The starting design is a nanobody against an ArsC/Spx/MgsR family protein from Vitreoscilla, and it meets the target with both its CDR loops and its framework. All structures and outcomes here are computed, and none has been tested experimentally.

Target: MKYRYYHNEACSKSRAALALLTAAGVSVECVRYLEQVPTAAEIVGLAQRLAVPVHELVRSNEAEYAEFAHIDVGDDAAWAAAIQAQPRLLQRPILLNDVSAVICRPPELALTWLAQQGHERA

Starting nanobody: EVQLVESGGGLVQPGGSLRLSCVGSGRGFSRYTVGWYRQAPGQEPEFLARINAAGLTGYADSVKGRFTISRDLAKSTVYLQMDYLKPEDTAVYYCNAFNGLTGAAAWGQGTQVTVSS

Predicted structure:
Amino acid sequence: MKYRYYHNEACSKSRAALALLTAAGVSVECVRYLEQVPTAAEIVGLAQRLAVPVHELVRSNEAEYAEFAHIDVGDDAAWAAAIQAQPRLLQRPILLNDVSAVICRPPELALTWLAQQGHERA
Amino acid sequence: EVQLVESGGGLVQPGGSLRLSCVGSGRGFSRYTVGWYRQAPGQEPEFLARINAAGLTGYADSVKGRFTISRDLAKSTVYLQMDYLKPEDTAVYYCNAFNGLTGAAAWGQGTQVTVSS
């Protein structure tokens, strides 16, 4: 099963969740999204795996948010373009496969999500 | 908090069909990704299929073409249609729900499927 992980090395939660994945022996395709900026289509894909509007992926506490605050929160295309233009807006870390995703805040949610990939009772 | 109840298990002859239901209750069930799993005696648990709230589906290779997952959001129910059942499909079947924004998870109690002459 192929996993992708949206990572920010400056974010303590992103480092912690990646360490948990490594300790569990799980290999991920690591995307350093501030350097390898995701396309608007990839951002829509993240929102689809979470089944949320794209705006739910936006960090509204970033200074860059003000430039886009006029955009309708339901306008997924415009918000995906905003995140592509200012990738610091993207919530992280995000762990995903082809159908589902989890925002690893707190980092231990990476493990909870992994348990669903192999059967485990809660 | 979300709670899940499976139903639809039973005894079926080889080659037969069953439809399992997973009824979810509680706030926000419509936003959860729901999956089906099974565990036979002496075996590791096995992922079968999952569907998220946007309708994206994924299947284990072992059941592709025989099992179909679907979702009726109005009824808060996820179905697993199982066709061409084999004795190897005998197991307890569980549904699970996971919310990728909050990390909330729930498991059902399981429903027994027995495929035997």

Numbering is sequential along each chain rather than by an antibody scheme, and mutations are always in the binder. In CDR3, Gly100 forms a backbone-to-backbone hydrogen bond with target Ile103, Leu101 lies against target Val52 and Ile103, and Phe98 rests on target Val102, Thr112, Trp113 and Gln116. In CDR2, Asn52 and Leu56 engage target Gln48, Arg49 and Val99. Binder Tyr37, Arg50 and Asn96 hydrogen bond to target Gln116, while binder Thr33 sits on target Ser100. Each round is compared with the parent sequence, the best design up to that point.

The first round pairs R31K in CDR1 with G103S in CDR3, and the variant is far less likely to bind, by the model. In the parent, Arg31 only grazes target Ala51 and Val52, and Gly103 grazes target Leu109 and Thr112. The variant has no reliable pose, and such light contacts do not explain why.

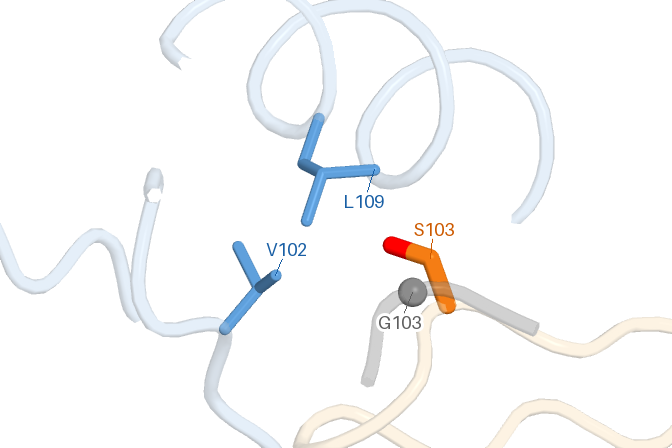
G103S near target Val102 and Leu109, with the old side chain gray, the new one orange and target residues blue. The close-ups each come from a single predicted structure, whose polar contacts are dashed; the discussion ignores those that don't recur across predictions.

L101F, in CDR3, is predicted to be beneficial. Phenylalanine keeps the leucine's contacts with target Val52 and Ile103 and also reaches target Glu56, so the ring probably covers this largely hydrophobic patch more fully. The gain comes even though binder Asn52 loses its hydrogen bonds to the backbone of target Gln48 and Arg49. Phe101 enters the parent sequence.

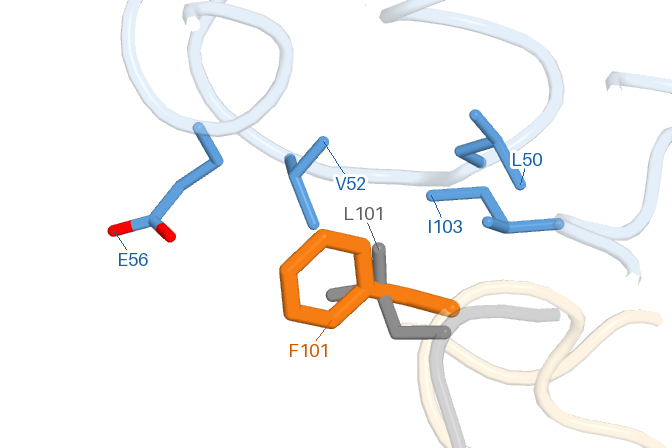
L101F among target Leu50, Val52, Glu56 and Ile103.

With N52S and F101R together, the modelled interface deteriorates sharply. In CDR2, Ser52 still touches target Val99 but lacks the asparagine's hydrogen bond to its backbone. Binder Arg101 forms a salt bridge with target Glu56 while giving up target Ile103. Either mutation could be responsible, but the new charge pair does not rescue the combination.

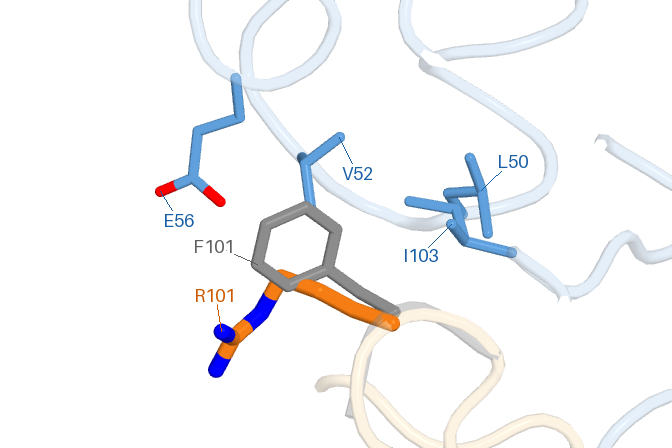
F101R beside target Val52, Glu56 and Ile103.

F101Q, tried alone, scores far below the parent sequence. Glutamine retains target Val52 but loses the ring's packing against target Glu56 and Ile103. A flexible, polar side chain appears to be a poor cover for this patch.

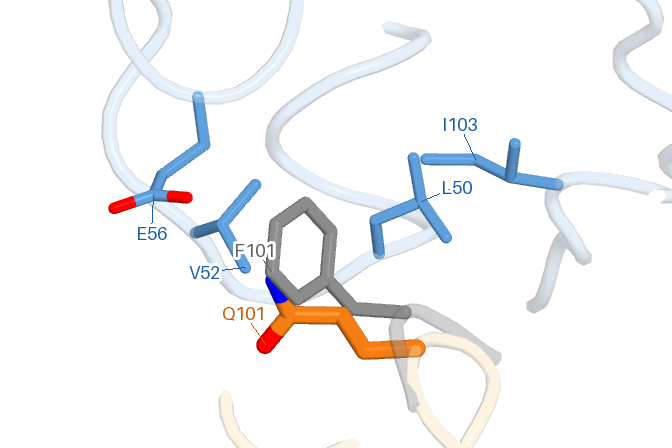
F101Q beside target Val52, Glu56 and Ile103.

The CDR3 pair G100M and G103Y is expected to make a much weaker binder, and the model cannot place it with confidence. Both mutations add bulk where there was no side chain, one at the backbone bond to target Ile103 and the other near target Leu109. Crowding is plausible at either site.

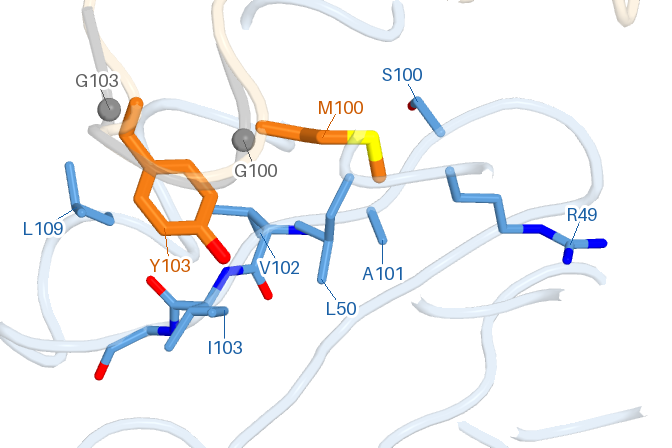
G100M and G103Y laid onto the parent's pose, near target Ala101, Val102, Ile103 and Leu109.

R50K with N52L, both in CDR2, is predicted to be strongly deleterious. In the parent, Arg50 and Asn52 both lie against target Val99, and they hydrogen bond to the backbone of target Gln117 and Val99, respectively. Lysine keeps the charge but offers fewer hydrogen-bond donors, and leucine's side chain offers none. No dependable pose emerges to show which loss matters.

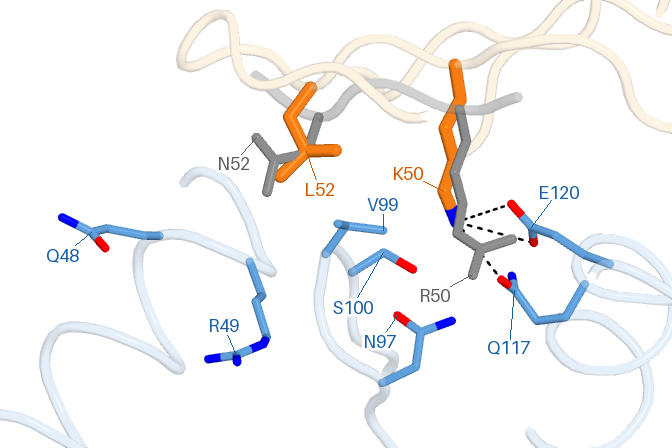
R50K and N52L near target Gln48, Arg49, Val99 and Gln117.

L56G scores below the parent sequence. This CDR2 leucine only brushes target Asp98 and Val99, and glycine keeps just a faint contact with the latter. Binder Arg50 also loses its bond to the backbone of target Gln117, suggesting that a side chain at position 56 helps steady the loop.

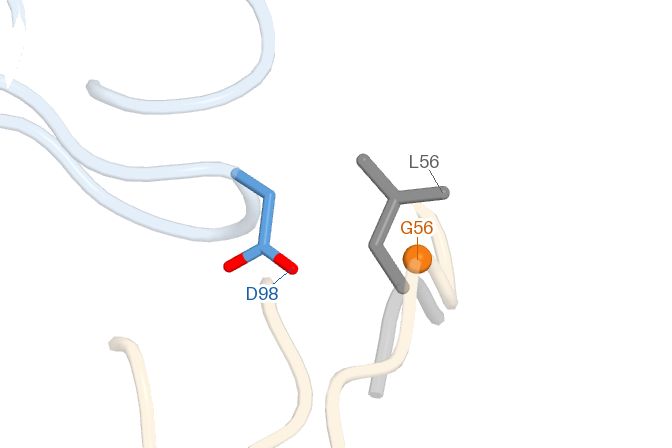
L56G near target Asp98.

Combining T57W in CDR2 with T102V in CDR3 gives a design that is less likely to bind, by the model. Despite its size, Trp57 skims target Val99 just as threonine did, while Val102 loses the threonine's slight contact with target Leu109. The pose shifts, and hydrogen bonds from binder Arg50 to target Gln117 and from binder Asn96 to target Gln116 disappear.

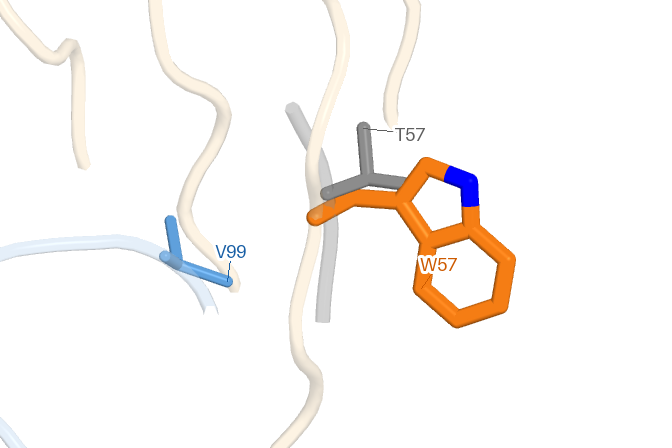
T57W next to target Val99.

When G100S is joined by F101L, the modelled interface deteriorates greatly. Binder Ser100 bonds to the backbone of target Ala101, replacing the glycine's pairing with target Ile103, and binder Leu101 holds only target Val52. New contacts with target Ala51 do not compensate. Leucine has already scored below phenylalanine here, so the serine's share is unclear.

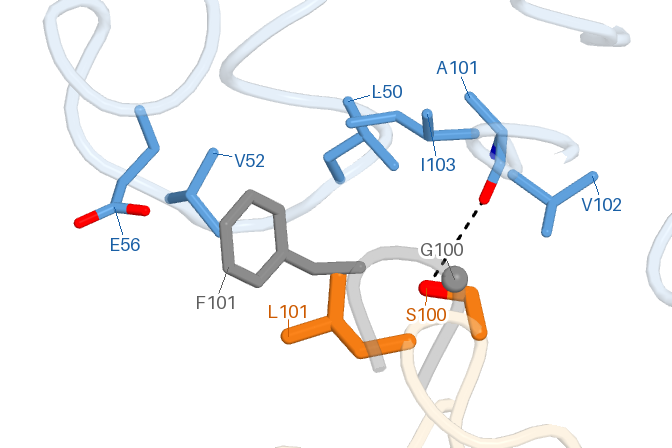
F101L and G100S beside target Val52, Glu56, Ala101 and Ile103.

A53G, in CDR2, is expected to give a stronger binder. Alanine and glycine both make only glancing contact with target Ala51, but nearby, binder Asn52 regains its bond to the backbone of target Gln48 and binder Leu56 settles onto target Val99. Removing the methyl group may let the loop sit more comfortably. Gly53 is carried forward.

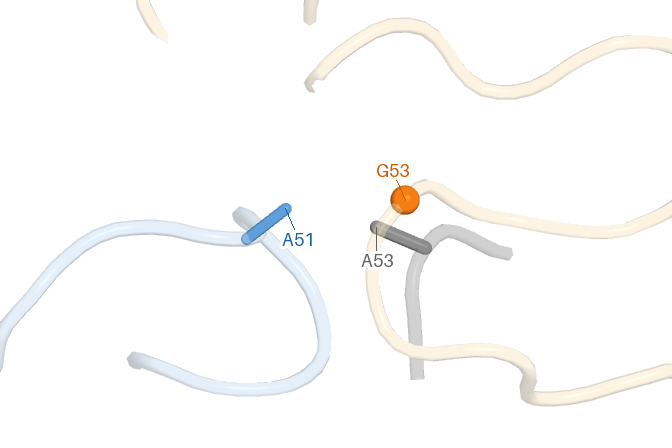
A53G next to target Ala51.

G100S and F101L, repeated on this new parent sequence, score far below it. Binder Ser100 again bonds to target Ala101 in place of Ile103, and binder Leu101 keeps only target Val52. Binder Thr33 and Phe98 also come away from target Ser100 and Val102, respectively, so the disturbance extends beyond the mutated residues.

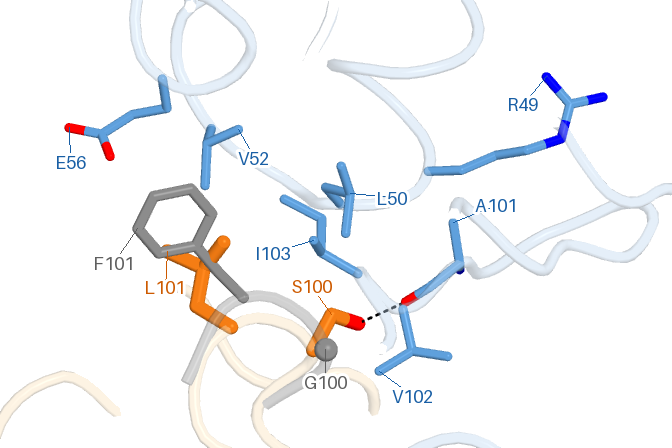
G100S and F101L near target Leu50, Val52, Ala101 and Ile103.

F98H, in CDR3, is predicted to be highly deleterious. Histidine still meets target Val102, Trp113 and Gln116 but loses target Thr112, and binder Arg50 loses its bond to the backbone of target Gln116. The smaller, more polar ring probably fits less well into this site between the target's strand and helix.

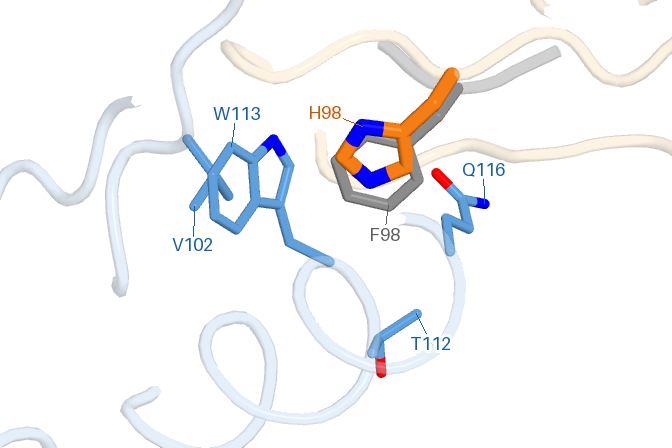
F98H against target Val102, Thr112, Trp113 and Gln116.

With A54Y and L56F in CDR2, the modelled interface improves. Tyr54 keeps the alanine's contact with target Gln48 and adds a hydrogen bond to it. Phe56 covers target Arg49 and Val99, as leucine did, and extends to target Gln48. Flat rings can lie well along glutamine and arginine side chains, though neither mutation can be credited alone. Both join the parent sequence.

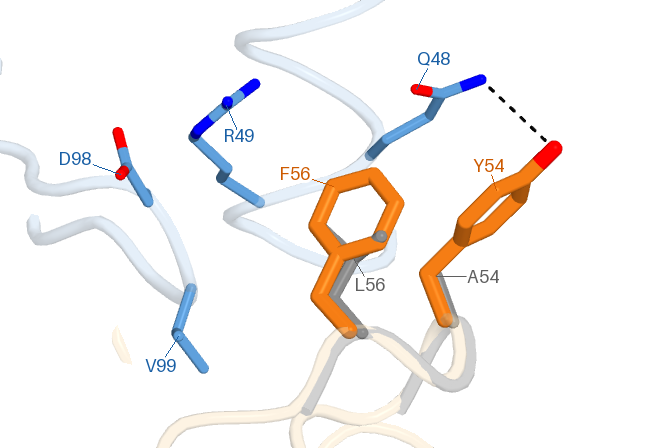
L56F and A54Y beside target Gln48, Arg49, Asp98 and Val99.

A97G is predicted to be neutral. This CDR3 alanine has no consistent contact with the target, and glycine merely grazes target Gln116, so the methyl group seems to matter little. The parent sequence keeps Ala97.

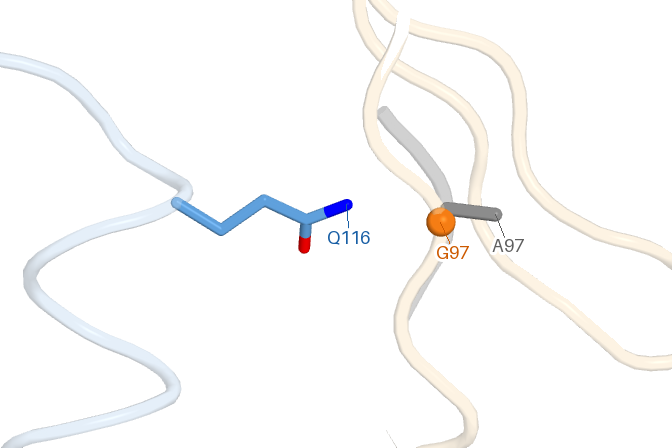
A97G near target Gln116.

G58V, in CDR2, is expected to make a far weaker binder. Valine presses on target Val99, which glycine hardly reached, but binder Arg50 and Asn52 lose their bonds to the backbone of target Gln117 and Arg49, respectively. The branched side chain may gain its contact by displacing its neighbours.

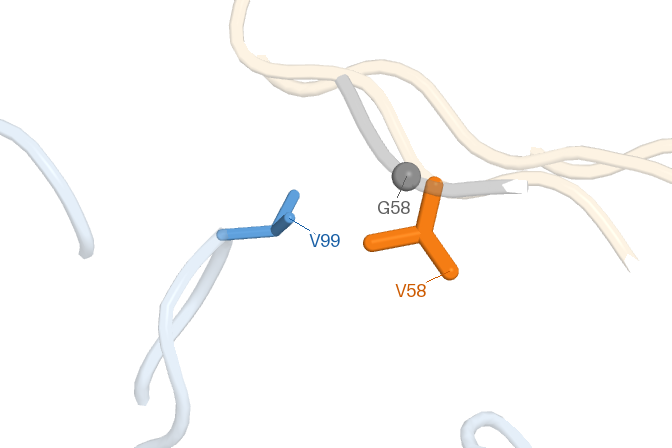
G58V next to target Val99.

F56Y together with T102A is much less likely to bind, by the model, and its pose is uncertain. The first mutation adds a hydroxyl to the ring lying on target Gln48, Arg49 and Val99, and the second trims a residue that just reaches target Leu109. Both substitutions at binder position 102 have come in unfavorable pairs, but neither is tested alone.

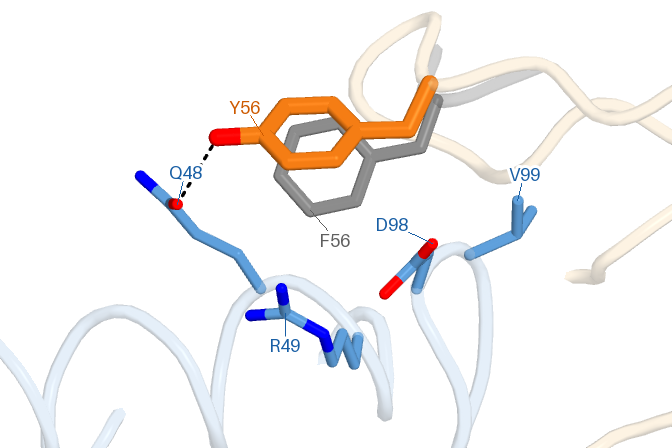
F56Y near target Gln48, Arg49, Asp98 and Val99.

G53V scores far below the parent sequence. Valine makes fuller contact with target Ala51, yet binder Arg50 loses its bonds to the backbone of target Gln116 and Gln117, and binder Asn52 loses its bond to target Arg49. Glycine outperforms both alanine and valine here, which suggests that CDR2 needs room or backbone freedom at this position.

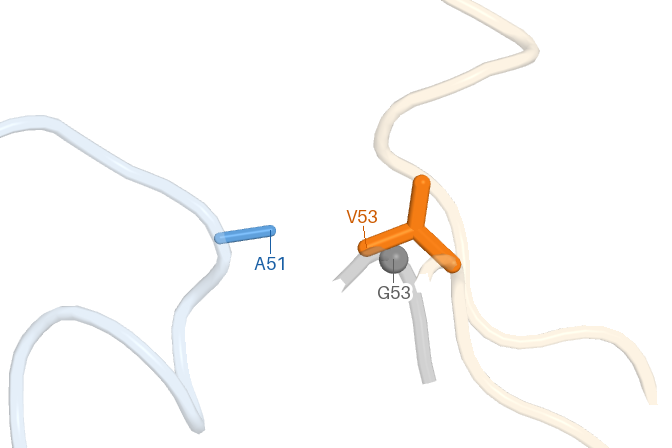
G53V next to target Ala51.

Y54F leaves the modelled interface about as good as before. Phenylalanine stays against target Gln48 without the tyrosine's hydrogen bond, so that bond appears dispensable. The parent sequence retains Tyr54.

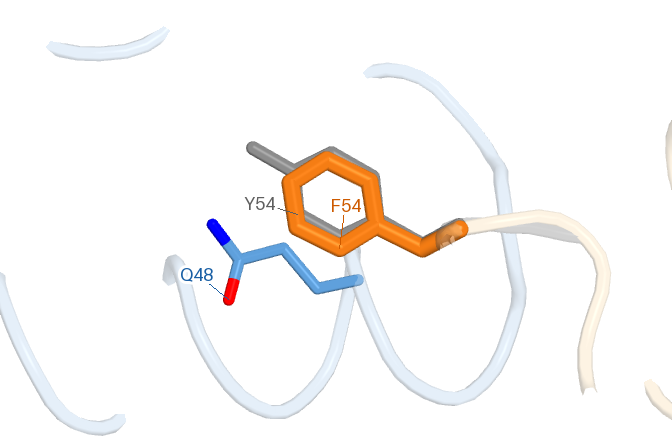
Y54F against target Gln48.

G100S on its own is predicted to be strongly deleterious. Serine touches target Leu50 and bonds to the backbone of target Ala101, but the pairing with target Ile103 is lost, even with binder Phe101 in place. Serine alone is thus enough for a large drop, probably because even a small side chain keeps the two backbones from meeting.

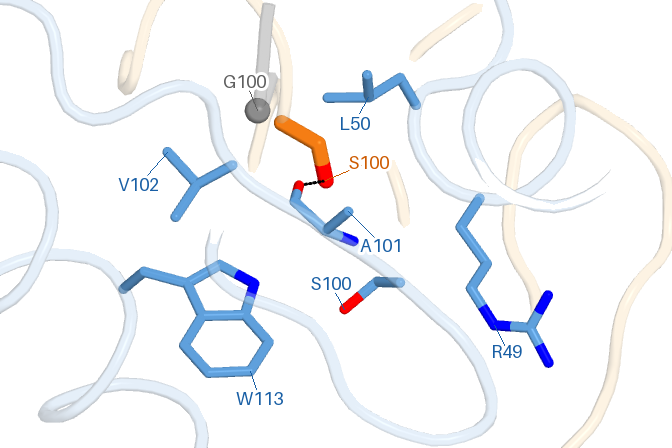
G100S among target Leu50, Ser100, Ala101 and Val102.

The best design overall carries A53G, A54Y, L56F and L101F. It scores far above the starting nanobody, and its interface is predicted with confidence.

Final nanobody: EVQLVESGGGLVQPGGSLRLSCVGSGRGFSRYTVGWYRQAPGQEPEFLARINGYGFTGYADSVKGRFTISRDLAKSTVYLQMDYLKPEDTAVYYCNAFNGFTGAAAWGQGTQVTVSS

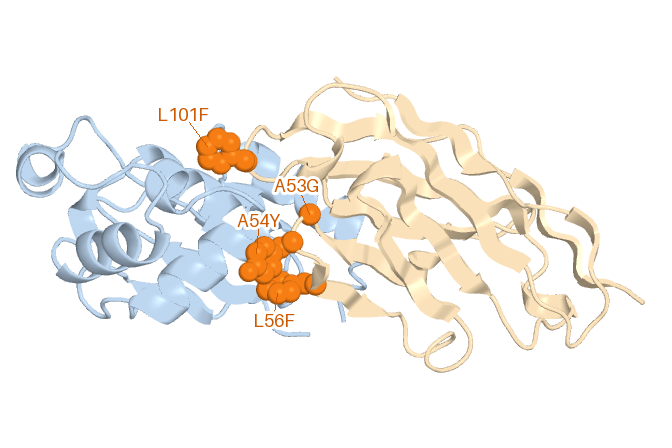
The final complex, with the target pale blue, the binder pale orange and the side chains that differ from the start as orange spheres.

Against this target, the predictions favor a CDR3 that pairs with the backbone of target Ile103 through a glycine at position 100. They favor a phenylalanine on each side of it, at 98 against target Val102, Thr112, Trp113 and Gln116, and at 101 across target Val52, Glu56 and Ile103. In CDR2 they favor glycine at 53 and 58, with the aromatic pair of tyrosine or phenylalanine at 54 and phenylalanine at 56 over target Gln48, Arg49 and Val99. Binder Arg50 and Asn52, changed only in pairs, look worth keeping for their bonds to the target's backbone, and binder Tyr37 and Asn96 hold target Gln116 in the best model.

The predictions disfavor polar replacements for either CDR3 phenylalanine, stripping the side chain from binder position 56, and adding one at 53, 58 or 100. At those glycines, a new local contact repeatedly comes at the expense of hydrogen bonds to the target's backbone.